# Tuning a minibinder against ribosomal protein bL17

The target is the bacterial large ribosomal subunit protein bL17.

Target sequence: MRHRKNVLKLGRTPSHRRALLANLAAALIIYKKIKTTTVKAKALRSFIERLITKARRGDLHSRKIILKYIPRKDVVRELVDEIAPKYADRPGGYTRITKIGQRRSDAADMALIELVGFEGVYKKRKEKSEKDRKKRKEKKEKEMKEAEKHAEETQLSEVEKSEKEKKE

Starting binder sequence: GALEKAIALVNEFMGVLEFFARFLIDDPEPMSDATVEGKIRGLANIYREAFQEKKIEVDKDDFNEFVDEQVQMAIRERREKAAAQ

All structures and binding outcomes here are computational predictions, and none has been measured.

1. The first mutant changes the binder's Asn11 to Ile and Ala50 to Glu. In terms of predicted binding, it is neither a gain nor a loss against the starting design, which remains the reference. Asn11, in the first helix, has no steady partner, whereas Ile rests against the target's Arg17. In the second helix, Glu50 keeps alanine's contact with the target's Val39 but puts a negative charge near its Asp109. Added packing and repulsion may cancel, though the pose also shifts, which blurs the comparison.

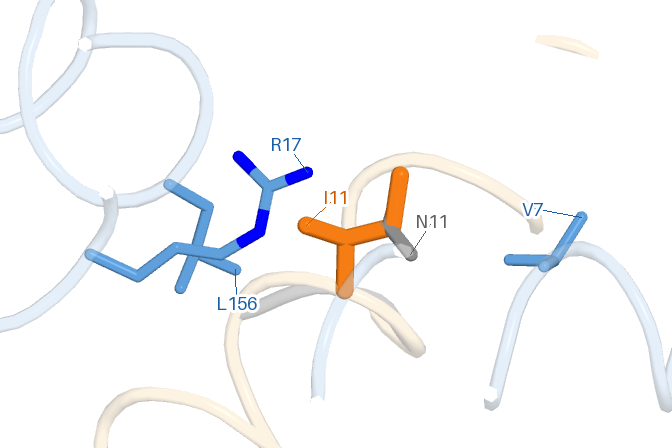
Asn11 to Ile near the target's Val7 and Arg17, with the old binder laid onto the new pose, the old side chain gray, the new one orange and target residues blue. Only one of the repeated predictions is pictured each time, with dashes for its possible hydrogen bonds; only those that persist from model to model count as bonds in the text.

2. Changing Ala8 to Asp and Glu57 to Pro gives better predicted binding. Asp8, in the first helix, forms a salt bridge with the target's Arg17, where alanine had no stable contact. In a loop, Pro57 keeps the glutamate's packing on the target's Val7 and its backbone hydrogen bond with Leu8, and its ring may stiffen the chain. The binder's Glu12 also gains a salt bridge to the target's Lys40. Either change could be responsible, and both are carried into the new reference.

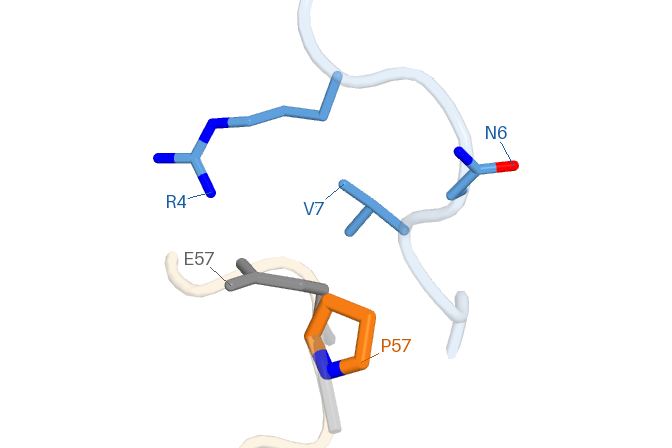
Glu57 to Pro beside the target's Arg4, Asn6 and Val7.

3. Next, Phe13 goes to Tyr and Tyr47 to Phe, which is predicted to reduce binding. Position 13, in the first helix, leaves the target's Leu10 for Val39. Phe47, in the second helix, stays on Val39 and also reaches the target's Ala43. The binder's Phe66 loses Leu10 as well, so moving a hydroxyl from one ring to the other may disturb the hydrophobic cluster around that leucine. The reference stays.

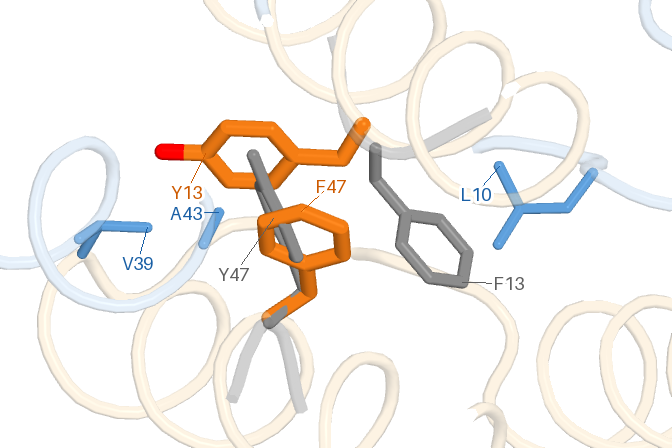
Tyr47 to Phe and Phe13 to Tyr, with the target's Leu10, Val39 and Ala43.

4. With Glu29 changed to Asp, the model suggests that the binder holds the target more strongly than the reference does. This residue sits in the loop after the first helix, where glutamate pairs with the target's Arg50. Aspartate keeps that salt bridge and adds one to Arg57. The charge is the same, so the shorter side chain probably places it better between the arginines. This mutant becomes the reference.

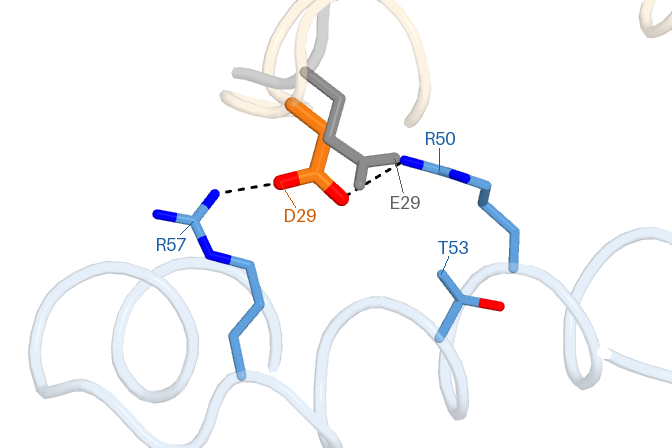
Glu29 to Asp among the target's Arg50, Thr53 and Arg57.

5. For computed binding, Ile46 to Val is neither a step forward nor a step back. Both side chains lie against the target's Lys42 from the second helix, and the neighboring Tyr47 picks up the target's Ala43. Isoleucine's extra carbon appears dispensable, but with nothing gained the reference keeps it.

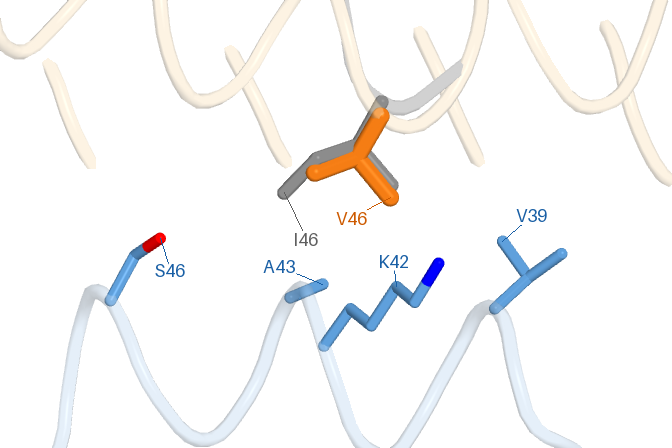
Ile46 to Val facing the target's Val39, Lys42, Ala43 and Ser46.

6. The Phe23 to Met mutant shows far poorer predicted binding. From the first helix, the phenylalanine ring nestles among the target's Phe47, Arg50, Leu51, Lys54 and Tyr69. Methionine reaches all of these except Lys54, and farther off the binder's Asp62 loses its hydrogen bond to the backbone of the target's Leu10. A thin, flexible chain probably fills this pocket less well than a broad, rigid ring, even though both are hydrophobic. Phe23 stays.

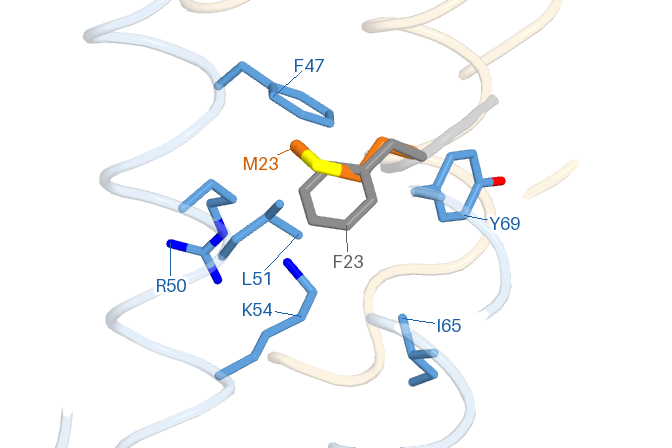
Phe23 to Met amid the target's Phe47, Arg50, Leu51, Lys54 and Tyr69.

7. Changing Val10 to Asp and Met14 to Asn is expected to weaken binding. Both original residues press on the target's Leu10 from the first helix, and Met14 also covers Gly11. Neither polar replacement finds a steady partner, and the binder's Pro57 loses its backbone bond with the target's Leu8. Polar groups likely make poor neighbors for this leucine-bearing loop, and the mutant is set aside.

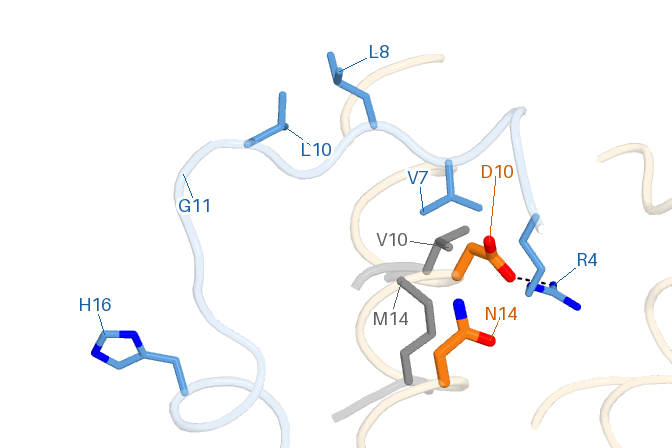
Met14 to Asn and Val10 to Asp near the target's Leu8, Leu10 and Gly11.

8. A mutant with Asp27 to Asn and Phe63 to Gln seems, in the model, to bind less strongly than the reference. Asp27, just past the first helix, makes salt bridges with the target's Arg50 and Lys54. Neutral asparagine still lies against Lys54 but loses both bridges. Position 63, in the third helix, only grazes the target's Leu10 either way. The lost charge is the more visible explanation, although Phe63 could matter for the binder's own fold. Neither change is kept.

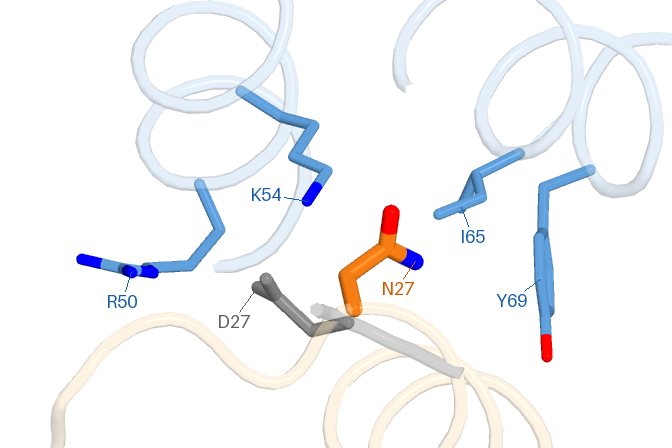
Asp27 to Asn beside the target's Arg50 and Lys54.

9. In predicted binding, Asn11 to Tyr with Asp62 to Gln comes out level with the reference, which stays. Asn11 by now touches the target's His16, and tyrosine trades that for Thr13. In the third helix, Gln62 packs on the target's Lys9 instead of Leu10 but preserves the hydrogen bond to the Leu10 backbone. That bond apparently does not need a charged side chain.

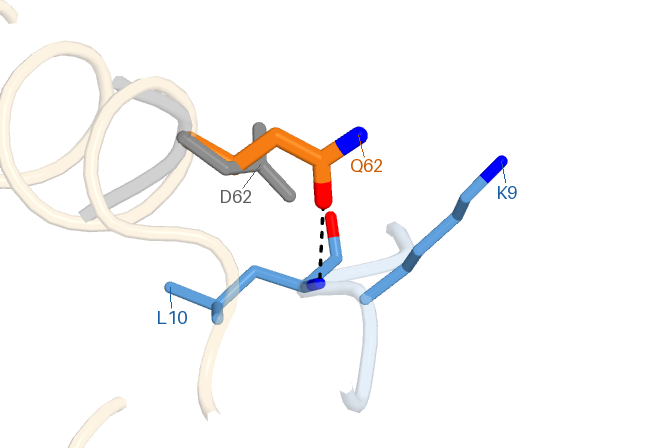
Asp62 to Gln next to the target's Lys9 and Leu10.

10. The mutant carrying Glu12 to Asp and Phe23 to Lys shows much poorer computed binding and is dropped. It cannot be placed reliably on the target, so its contacts are unknown. In the reference, Glu12 lies along the target's Leu20 and pairs with Lys40, which a shorter acid may struggle to do. Lysine at 23 would bring a positive charge into a pocket bordered by the target's Arg50 and Lys54. That looks unfavorable, but the two effects cannot be separated.

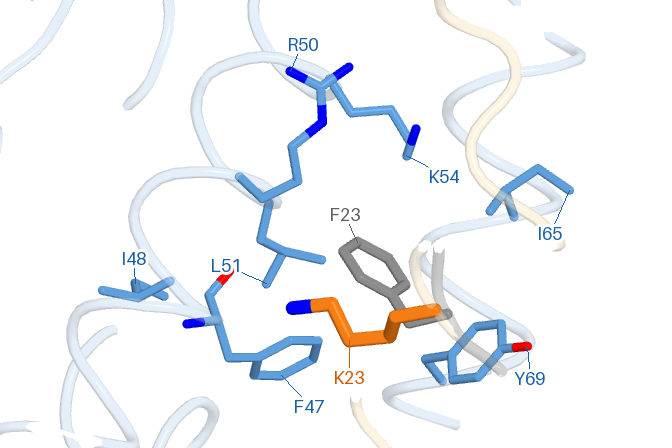
Phe23 to Lys, laid onto the earlier design's pose, with the target's Phe47, Arg50, Leu51, Lys54 and Tyr69.

11. The predicted effect of Phe13 to Tyr with Pro57 to Leu is to reduce binding. This time Tyr13 stays on the target's Leu10. Leu57 keeps Val7 and the backbone bond with Leu8 but lets go of Asn6, while the binder's nearby Asp59 loses its salt bridge to the target's Lys9. The loop may be looser without proline, yet Tyr13 also appears in the weaker third mutant, so either change could be the cause. The reference stands.

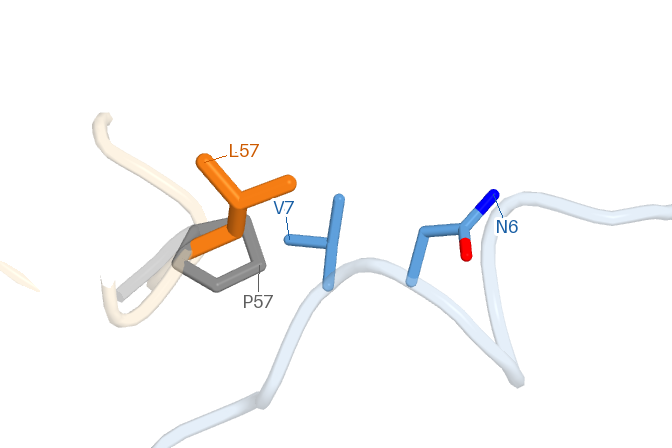
Pro57 to Leu beside the target's Asn6 and Val7.

12. With Phe23 changed to Ile and Asp26 to Leu, the binder is predicted to bind far less strongly than the reference. Isoleucine retains the target's Phe47 and Tyr69 but misses Arg50, Leu51 and Lys54. At the end of the first helix, Leu26 still rests on Tyr69, but cannot reproduce aspartate's hydrogen bond to it or the salt bridge with Lys68. An underfilled pocket and lost polar contacts probably both contribute, and neither change goes forward.

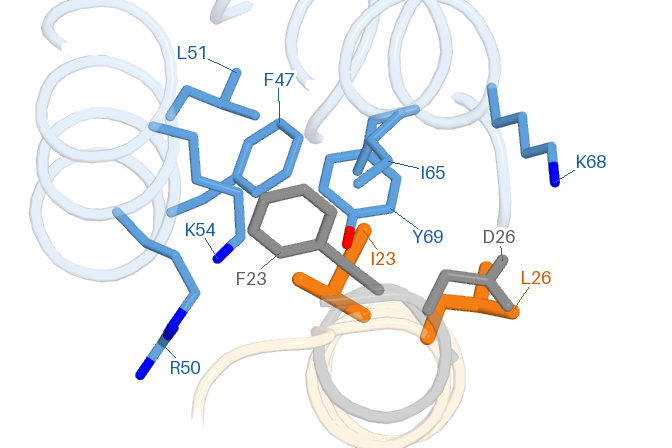
Phe23 to Ile and Asp26 to Leu, with the target's Phe47, Arg50, Leu51, Lys54, Lys68 and Tyr69.

13. In modelled binding, Arg22 to Glu with Asp26 to Asn is a step backward. Glu22, in the first helix, keeps the backbone hydrogen bond to the target's Tyr69 and gains a salt bridge with Arg18, but gives up arginine's packing on the tyrosine. Asn26 holds on to Tyr69 while losing the bridge to Lys68. The new ion pair seemingly does not repay these losses, so the reference is unchanged.

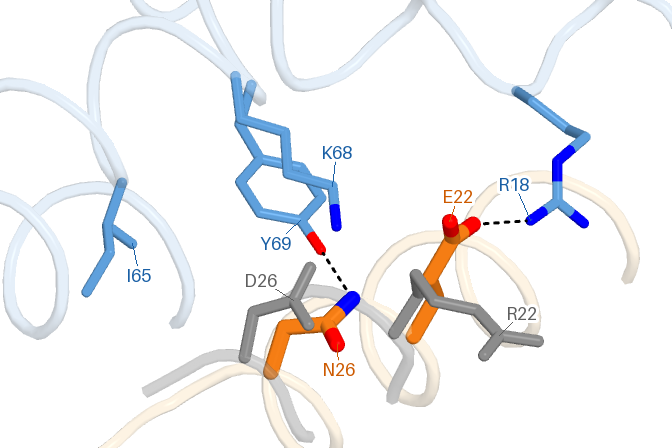
Asp26 to Asn and Arg22 to Glu near the target's Arg18, Lys68 and Tyr69.

14. The Ala6 to Ile and Glu12 to Gln mutant shows poorer predicted binding and is not kept. Position 6, early in the first helix, only brushes the target's Leu8 in either form. Gln12 packs on the target's Leu20 and Lys40 as glutamate does, but cannot form the salt bridge. This suggests that charge matters here, although contacts with the target's Lys9, Leu10 and Gly11 are lost elsewhere too.

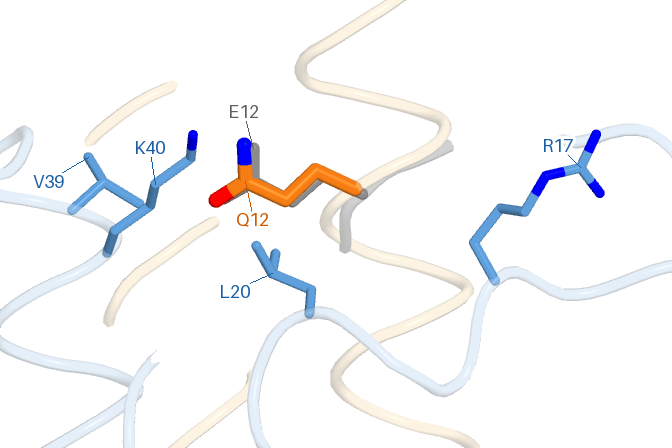
Glu12 to Gln with the target's Arg17, Leu20 and Lys40.

15. Changing Glu12 to Gly and Glu53 to Gln sharply reduces computed binding. Gln53, in the second helix, replaces a repulsion with a hydrogen bond to the target's Asp109, which looks helpful. Glycine, however, gives up both the Lys40 salt bridge and the packing on the target's Leu20 and Lys40, and it tends to destabilize helices. It is the likelier cause, though untested alone. The reference keeps both glutamates.

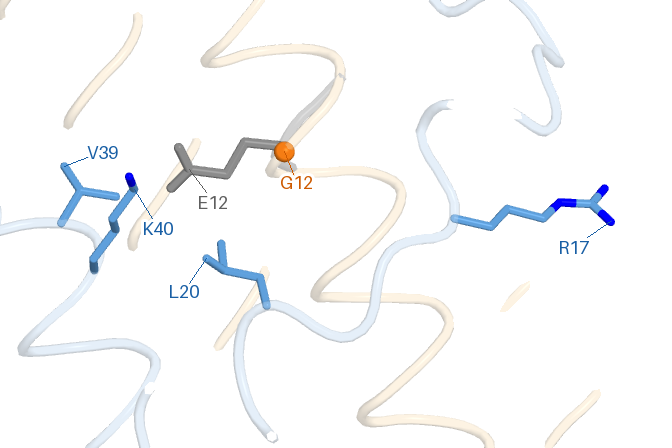
Glu12 to Gly opposite the target's Leu20, Val39 and Lys40.

16. A mutant with Val58 to Arg and Phe66 to Tyr appears in the model to bind about as strongly as the reference, which stays. Loop position 58 only skims the target's Leu8 region before and after. In the third helix, Tyr66 loses phenylalanine's steady contact with the target's Leu10. With little apparent cost, both positions may be peripheral.

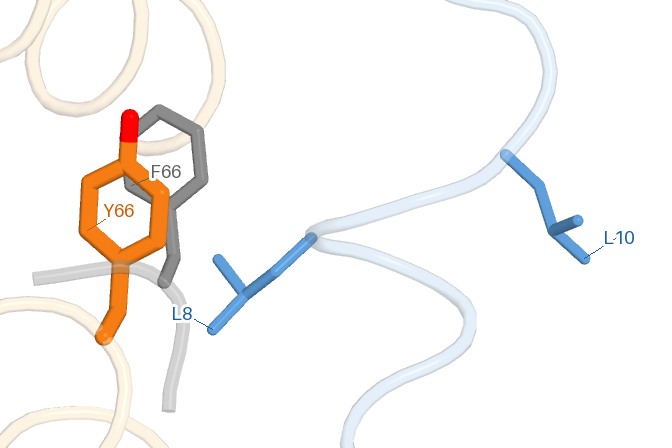
Phe66 to Tyr near the target's Leu8 and Leu10.

17. Asn11 to Gln with Met14 to Ile brings neither gain nor loss in predicted binding, and is not adopted. Gln11 leaves the target's His16 and only lightly meets Thr13 and Arg17. Ile14 loses methionine's hold on the target's Leu10 and Gly11, and the Pro57 backbone bond disappears. The contacts do not explain why this costs so little, but the result cautions against blaming the seventh mutant's decline on lost Met14 packing alone.

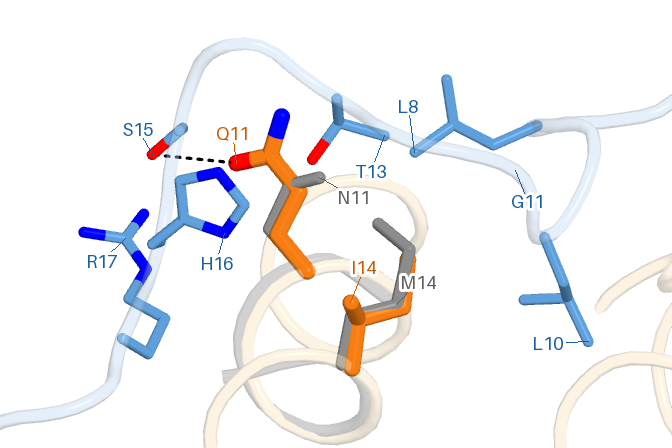
Asn11 to Gln and Met14 to Ile, with the target's Leu10, Gly11, Thr13, His16 and Arg17.

The best design overall is the fourth mutant, which carries Ala8 to Asp, Glu57 to Pro and Glu29 to Asp. Its interface is modelled with confidence, and it is predicted to bind far better than the starting design.

Final binder sequence: GALEKAIDLVNEFMGVLEFFARFLIDDPDPMSDATVEGKIRGLANIYREAFQEKKIPVDKDDFNEFVDEQVQMAIRERREKAAAQ

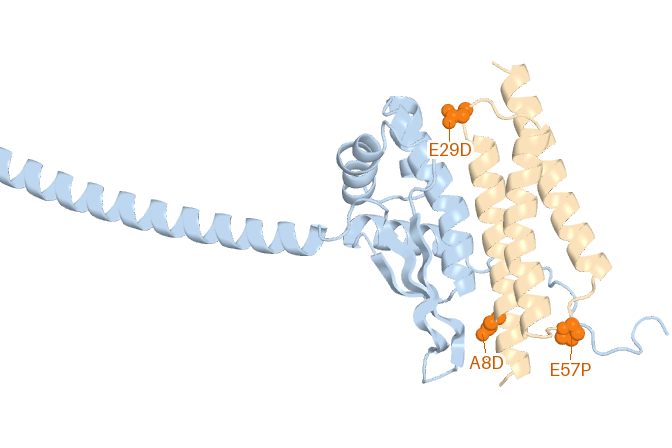
The final complex, with the target pale blue, the binder pale orange and the side chains that differ from the start as orange spheres.

The predictions favor a binder whose first helix sets an aromatic ring, Phe23, among the target's Phe47, Arg50, Leu51, Lys54 and Tyr69, with the binder's Phe19 and Phe20 packed alongside. Every mutant replacing Phe23 fares far worse, including methionine alone.

They also favor acids that reach the target's basic residues: Glu12 for Lys40, Asp26 for Lys68, Asp27 for Arg50 and Lys54, and Asp29 for Arg50 and Arg57. Only the Asp29 gain is isolated, and the other three are supported by paired changes. Asp8 and Pro57 help as a pair, though Asp8's salt bridge is not a steady feature of the final model.

Along the target's loop from Asn6 to Gly11, the models favor keeping the binder's Val10 and Phe13 hydrophobic, with backbone pairing from Pro57 and Asp59. Binder positions 11, 46, 58, 62 and 66 appear tolerant of the changes tried. The predictions argue against losing the ring at 23, neutralizing or trimming away the paired acids, and making positions 10 and 14 polar together.